User: The target is a GNAT family acetyltransferase from Lentzea. What site does this 94-residue minibinder occupy?

Target: MIKRIDLSDDAVLDEVFTVQRLGYAVEAEIIGFDRIPGLLESRDDLRATQHEFLGYYDEEGLAGAIAFVRTESELDICRMFVHPRAHRRGIASQLIDAAGPAERTIVSTGTKNEPALRLYRKHGFVEIGTREVAPGVSITELVRENH

Starting binder: SRREEARELLREFTEALSERDFDRARDVVRRAEEEGLLEEFVEEMEEAVEALKEEYRKRGLSEEEKRALTYMIFFLAYLEEGVSPEEAVDRLAS

Predicted starting complex, target first:
């Protein structure tokens, strides 16, 4: 079941915060990553985002979410994450569909993130360029038009 | 330009750190010092750290990218304590 997320509700905020961190989970091979100052978004930072969130819910709770900003001509997919317990169930595809149609939809992902690139290509996104976000690390931007 | 040269050194450094290739990382910092580019190299690294933190918050990072970010932060911290660049790399390796 996909529904709108209301981050003003503290219990909802806590659940989204937890699932996002688990979806971005740090493998335990890097000592000190979780202690990097300013790395982790606070609950207040998450609440203060001006993104719309849609959540996929199952019997165990929030299984994934998509965040986006909609303007009059564009839908900008800003975040997407899936709880590790719910991988490989097509949740990300369903969230993309639920974000709905737009004259132009944009998304970016890491240039080396083949699973995400394949997912977006399946949804009609076309790669339009790459950008180095830091020396040695690039993202690929994709666009879908008239969907 | 000095900035472009520093960015190229930093690209090599990022790749070395992501692979835990500390011999290569040490070579990069030695070259940055020898070419008089250490200040620019550090400035580019500070910018890269902030960009990577933001990218992590948006979409996460691969394990290799997380590794590079972590090592850059510790490297910069060692330099702020007055540790030499080559010794800072040695400390990352330990």
């Amino acid at each position: 079941m996909i529904k709108r997320i209301d981050l003003s509700d503290d219990a909802v905020l806590d659940e989204v915060f937890t699932v996002q961190r688990l979806g971005y989970a740090v493998e335990a091979e890097i000592i000190g990553f979780d202690r990097i100052p300013g790395l982790l978004e606070s609950r207040d930072d998450l609440r203060a985002t001006q993104h719309e969130f849609l959540g996929y819910y199952d019997e165990e709770g929030l299984a994934g979410a998509i965040a986006f900003v909609r303007t009059e001509s564009e839908l900008d997919i800003c975040r997407m994450f899936v709880h590790p317990r719910a991988h490989r169930r097509g949740i990300a595809s369903q969230l993309i569909d639920a974000a709905g149609p737009a004259e132009r939809t944009i998304v970016s992902t890491g240039t080396k993130n083949e699973p995400a690139l394949r997912l977006y290509r399946k949804h009609g996104f076309v790669e339009i360029g790459t950008r180095e976000v830091a020396p040695g690390v690039s993202i690929t931007e994709l666009v879908r038009e008239n969907h | 330009s000095r900035r472009e040269e520093a960015r190229e050194l930093l690209r090599e450094f990022t790749e070395a750190l992501s692979e835990r290739d500390f011999d290569r990382a040490r070579d990069v910092v030695r070259r940055a010092e020898e070419e008089g580019l250490l200040e620019e190299f550090v400035e580019e690294m500070e910018e890269a750290v902030e960009a990577l933190k933001e990218e992590y918050r948006k979409r996460g990072l691969s394990e290799e990218e997380k590794r590079a970010l972590t090592y850059m932060i510790f490297f910069l911290a060692y330099l702020e304590e007055g540790v030499s660049p080559e010794e800072a790399v040695d400390r990352l390796a330990s």

Advisor: The site spans helices, strands and loops, mixing hydrophobic patches, charged side chains and exposed backbone. Every structure and outcome here reflects a computed view of the interface, not a laboratory measurement. Replacements are made in the best binder so far, called the template.

User: Does binding survive Lys58Asn intact?

Advisor: Yes, it is predicted to stay intact, and the template stays. This helix 3 position hydrogen-bonds to target Tyr24 through its backbone, which asparagine does too.

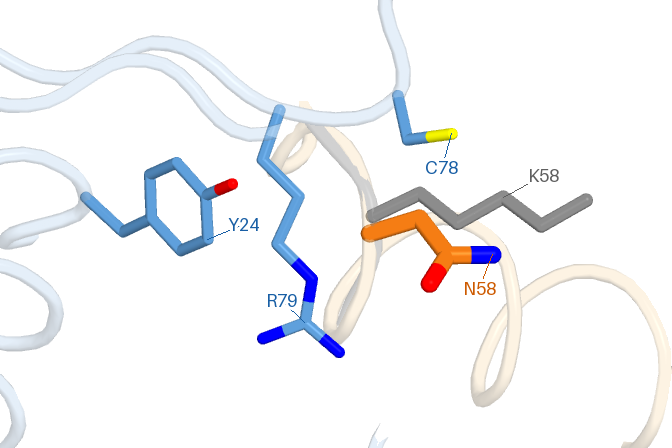
Lys58Asn near target Tyr24, Cys78 and Arg79, with the old side chain gray, the new one orange and target residues blue. Only one of the repeated predictions is pictured each time, with dashes for its possible hydrogen bonds; only those that persist from model to model count as bonds in the text.

User: Claim: Lys53Ile binds better than the template. Agree or disagree?

Advisor: Disagree; it is predicted to bind worse. Binder Lys53, in helix 3, hydrogen-bonds to the backbone of target Pro37 and rests against Leu39. Isoleucine's side chain cannot make that bond, which may be why the design has no reliable placement.

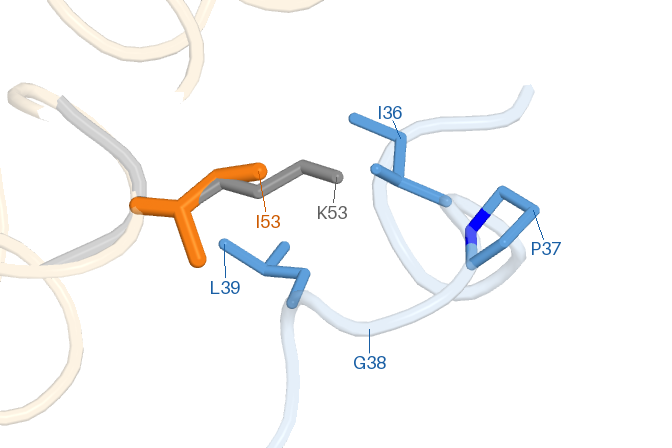
Lys53Ile overlaid on the template's pose, near target Pro37, Gly38 and Leu39.

User: Is Lys66Val with Phe74Leu a weaker or stronger partner for the target?

Advisor: Weaker, the prediction suggests. In binder helix 4, Lys66 hydrogen-bonds to the backbone of target Tyr24 and Ala25, while Phe74 grazes target Ile31. The new pose is uncertain. Losing lysine's bonds could matter, but neither replacement is isolated.

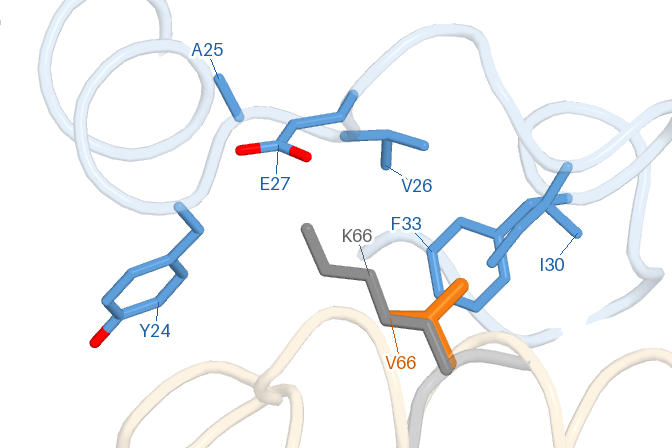
Lys66Val overlaid on the template's pose, near target Tyr24, Ala25 and Phe33.

User: Does binding survive Arg7Leu with Lys53Pro?

Advisor: No, predicted binding weakens, and no dependable pose emerges. Leucine cannot keep helix 1's salt bridge from position 7 to target Glu132. Proline cannot donate lysine's hydrogen bond and may distort helix 3. Either could be responsible.

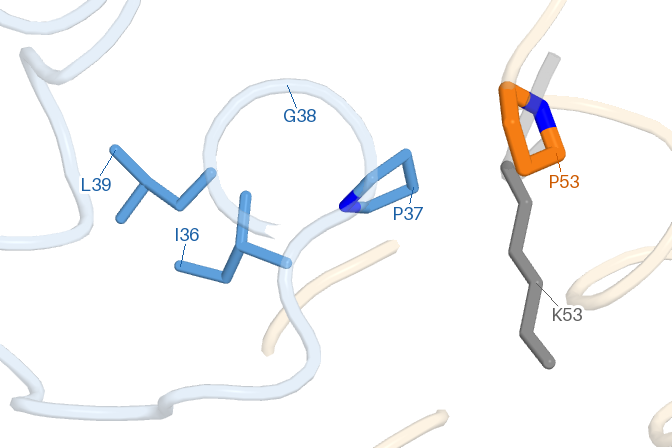
Lys53Pro near target Ile36, Pro37, Gly38 and Leu39.

User: Claim: Arg57His is a better binder. Agree?

Advisor: Disagree; it is modelled as about equal. The helix 3 arginine hydrogen-bonds to the target backbone at Gly38 and Leu39. Histidine bonds at Leu39 and Glu41 and lies against Leu40, plausibly an even trade.

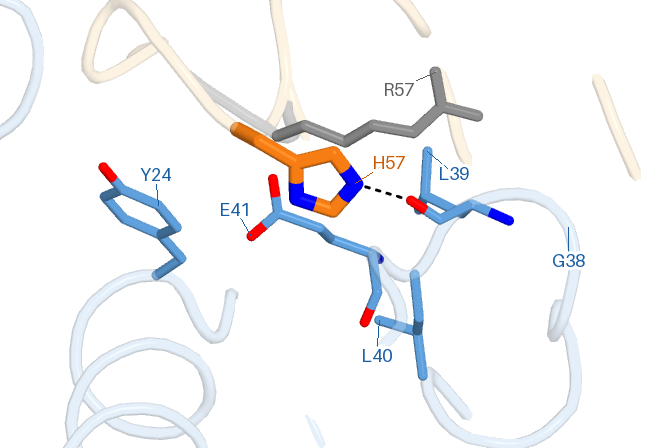
Arg57His near target Gly38, Leu39, Leu40 and Glu41.

User: Is Leu10Tyr with Leu52Ile weaker or stronger?

Advisor: Weaker, by prediction. Binder Leu10, in helix 1, meets target Pro135, and binder Leu52, in helix 3, meets target Ala134 and Val137. A bulky ring or a differently branched side chain may fit this patch poorly, but the design's pose is too uncertain to tell.

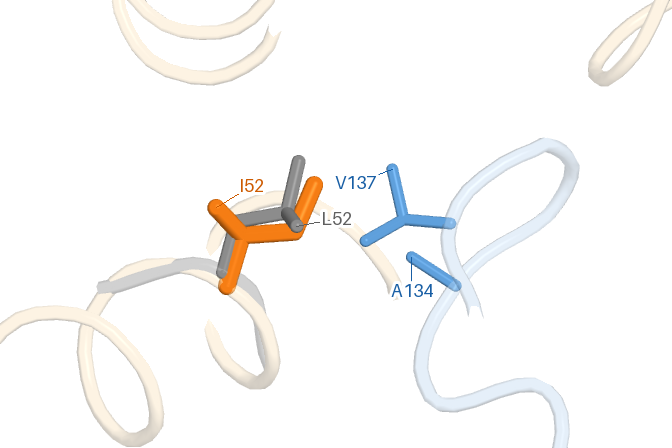
Leu52Ile overlaid on the template's pose, near target Ala134 and Val137.

User: Does binding survive Thr70Met intact?

Advisor: Yes, predicted binding is about the same. The helix 4 threonine touches target Ile30, while the longer methionine reaches Ile31, Phe33 and Ile36 as the pose shifts. This hydrophobic contact brings no clear gain, so the starting binder remains the template.

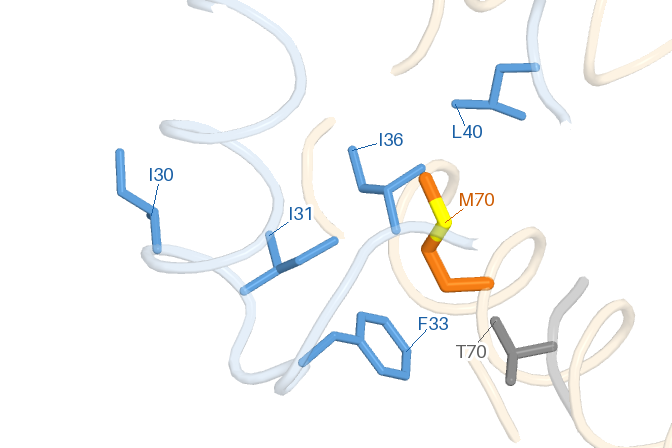
Thr70Met near target Ile30, Ile31, Phe33 and Ile36.

User: Claim: Ile73Pro binds better than the template. Agree or disagree?

Advisor: Agree, it is predicted to bind better and becomes the template. Both residues touch target Ile36, so the local contact does not explain it. Proline may adjust helix 4, since binder Ser62 now meets target Asn113 and binder Glu65 meets target Gly110.

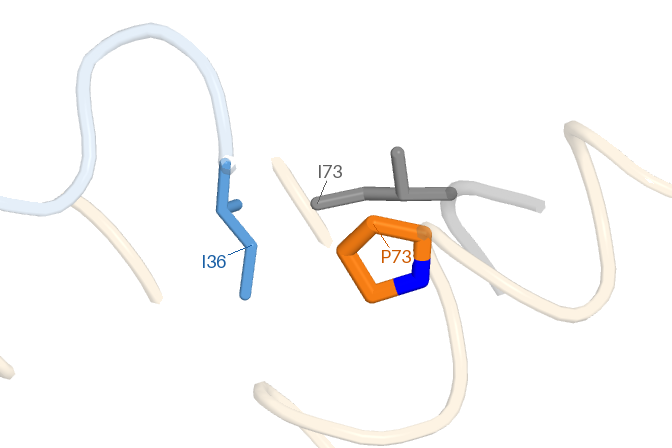
Ile73Pro beside target Ile36.

User: Is Leu61Ala a weaker or stronger partner?

Advisor: Far weaker, according to the prediction, with no trustworthy pose. This loop leucine only brushes target Gly110 and Asn113, so direct contacts explain little. Its bulk may support the turn between binder helices 3 and 4.

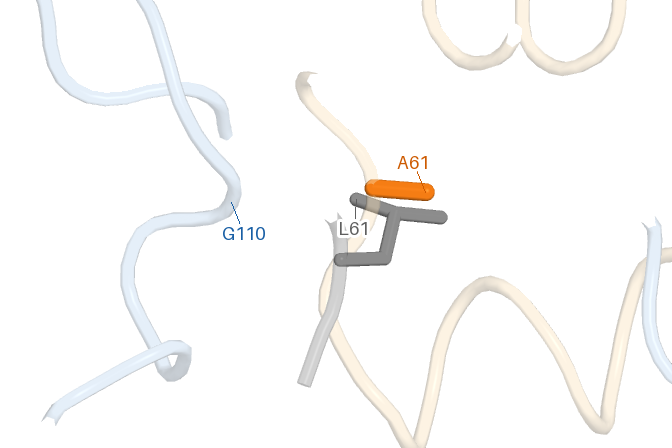
Leu61Ala beside target Gly110.

User: Does binding survive Lys58Gln intact?

Advisor: No, it is expected to weaken. The lysine now makes only glancing contact with target Cys78 and Arg79, and the glutamine design cannot be placed reliably. The contacts leave this loss unexplained.

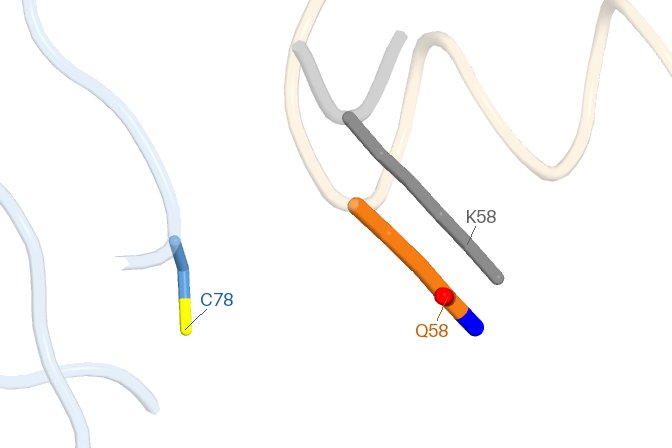
Lys58Gln beside target Cys78.

User: Claim: Glu65Asp is a better binder. Agree?

Advisor: Agree, predicted binding is far better, and this becomes the template. The helix 4 glutamate hydrogen-bonds to the backbone of target Thr111 and Lys112. Aspartate instead forms a salt bridge with Lys112, keeping contact with target Val137. The shorter side chain seems to position the same charge better.

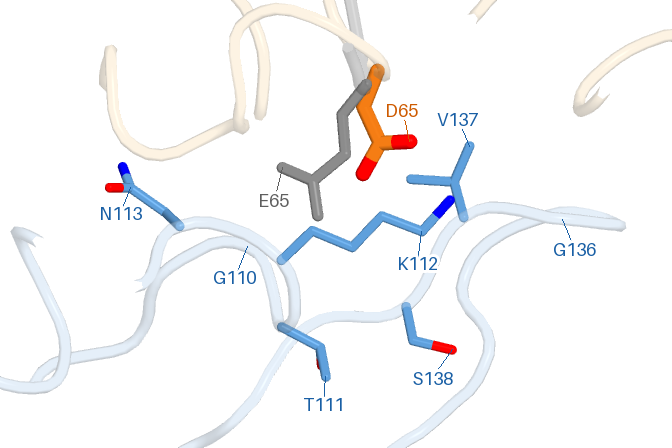
Glu65Asp near target Thr111, Lys112 and Val137.

User: Is Arg20His weaker or stronger?

Advisor: Apparently neither, as modelled, so the template stays. This loop position trades a salt bridge with target Glu27 for a hydrogen bond to it, suggesting that a polar partner is enough.

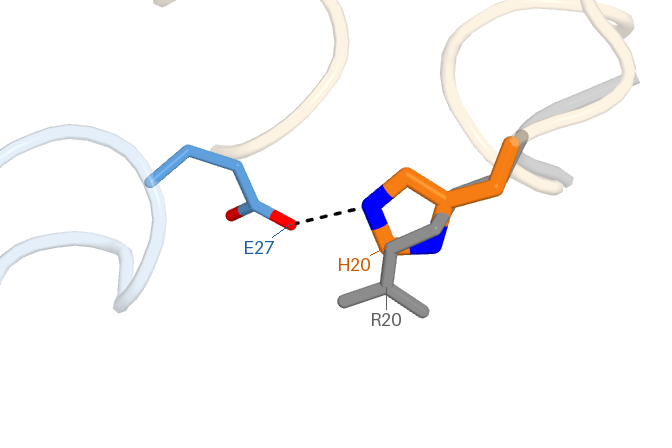
Arg20His beside target Glu27.

User: Does binding survive Tyr56Met intact?

Advisor: No, computed binding weakens. The helix 3 tyrosine lies against target Tyr24, Leu39 and Leu40, whereas methionine keeps only Tyr24. A broad ring probably covers this hydrophobic surface better than a flexible chain.

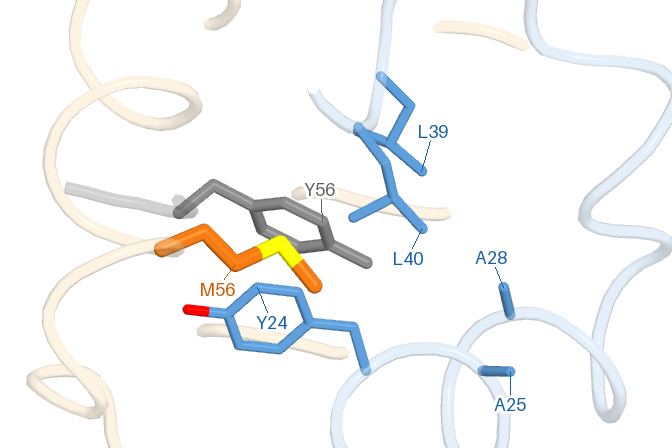
Tyr56Met near target Tyr24, Leu39 and Leu40.

User: Claim: Leu38Phe with Leu69Phe binds better. Agree or disagree?

Advisor: Agree, it is predicted to bind better, and both replacements enter the template. In helix 4, Phe69 settles against target Leu39, which leucine only skimmed. Binder position 38, in helix 3, has no steady target contact before or after. Binder Arg59 also gains contact with target Arg79 and Phe81. The ring at 69 is a tempting explanation, but the two effects cannot be separated.

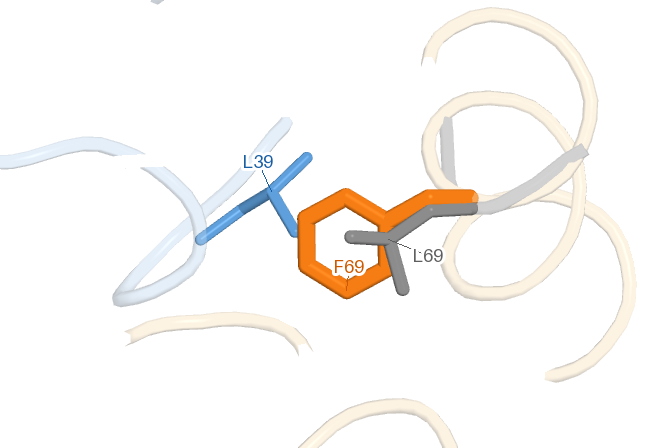
Leu69Phe beside target Leu39.

User: Is Lys58Glu with Phe74Leu a weaker or stronger partner?

Advisor: Weaker, the prediction indicates. Glu58 gains a salt bridge with target Arg79, but Leu74 touches only target Ile31, where phenylalanine also reached Arg35 and Ile36. Binder Arg7 and Arg57 lose their salt bridges too. These losses may outweigh the gain, though neither replacement can take the blame alone.

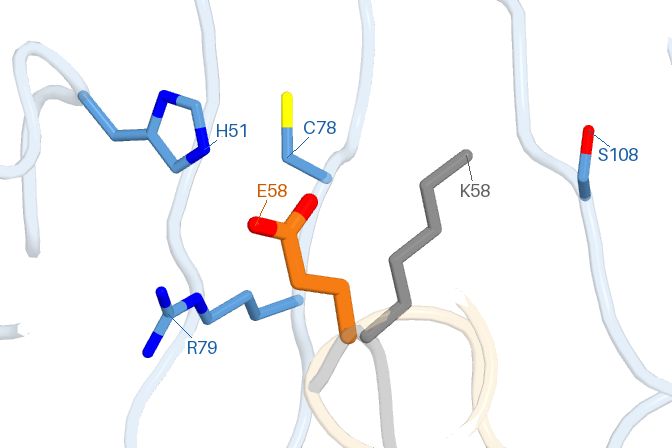
Lys58Glu near target Cys78, Arg79 and Ser108.

User: Does binding survive Lys58Arg intact?

Advisor: No, modelled binding weakens. Where lysine made light contact, arginine hydrogen-bonds to target Ser108 and the Ile77 backbone and presses against Cys78. However, binder Arg57 and Arg59 lose contacts with target Arg79, so the larger group may displace its neighbours.

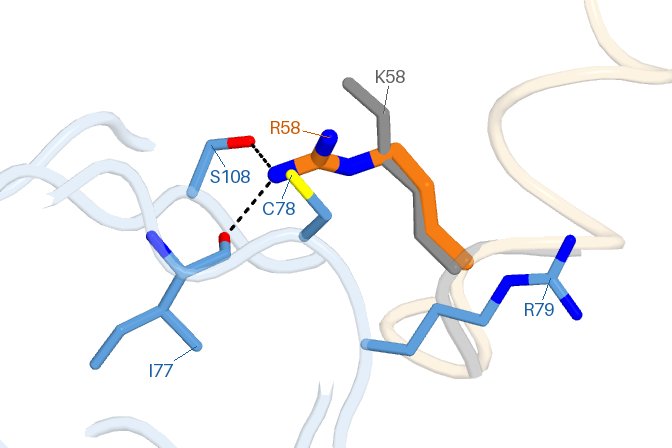
Lys58Arg near target Ile77, Cys78, Arg79 and Ser108.

User: Claim: Lys53Leu with Lys58Asn is a better binder. Agree?

Advisor: Disagree; it is predicted to bind far worse. Leu53 still touches target Leu39 but loses lysine's hydrogen bond to the Gly38 backbone. Asn58 hardly engages the target, and its neighbours again lose contacts with target Arg79. Asparagine's earlier neutrality points toward position 53, but that was on a different template, so either replacement may contribute.

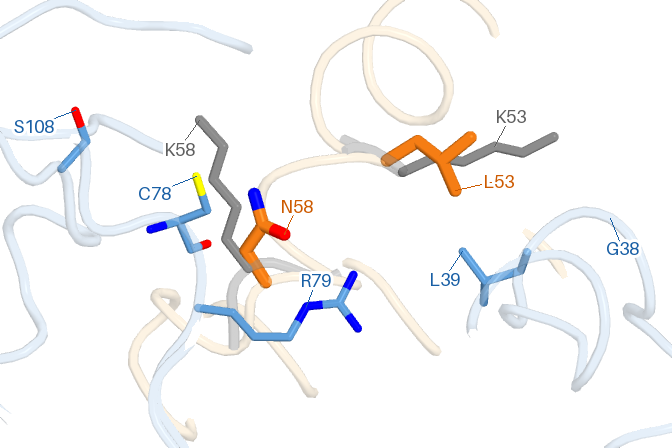
Lys53Leu and Lys58Asn near target Gly38, Leu39, Cys78 and Arg79.

User: Which design is best overall?

Advisor: The one carrying Leu38Phe, Glu65Asp, Leu69Phe and Ile73Pro. It is predicted to bind far better than the start, with a confidently modelled interface.

Final binder: SRREEARELLREFTEALSERDFDRARDVVRRAEEEGLFEEFVEEMEEAVEALKEEYRKRGLSEEDKRAFTYMPFFLAYLEEGVSPEEAVDRLAS

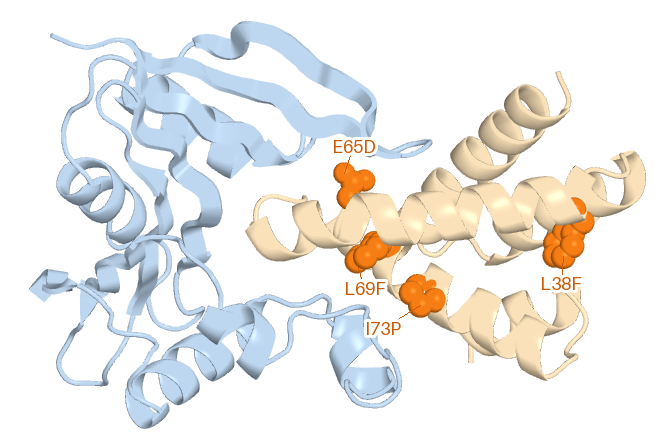
The final complex, with the target pale blue, the binder pale orange and the side chains that differ from the start as orange spheres.

User: What does this target want from a binder?

Advisor: The predictions favor a short acidic side chain at binder position 65 facing target Lys112, an aromatic ring at 56 against target Tyr24 and Leu40, and lysine at 53 to reach the target backbone. They also favor leucine at 61 and proline at 73, perhaps for shape, and the phenylalanine pair at 38 and 69.

Less directly, they support arginines at 7 and 11 facing target Glu132, leucines at 10 and 52 around target Pro135 and Val137, lysine at 66 bonding to the target backbone, and phenylalanine at 74 against target Ile31 and Ile36. Binder positions 20, 57 and 70 each tolerate the alternative tried.

The predictions discourage removing the hydrogen-bond donor at 53, trimming 56 or 61, and adding contacts at 58 at the expense of its neighbours. No design that replaces that lysine improves on its template.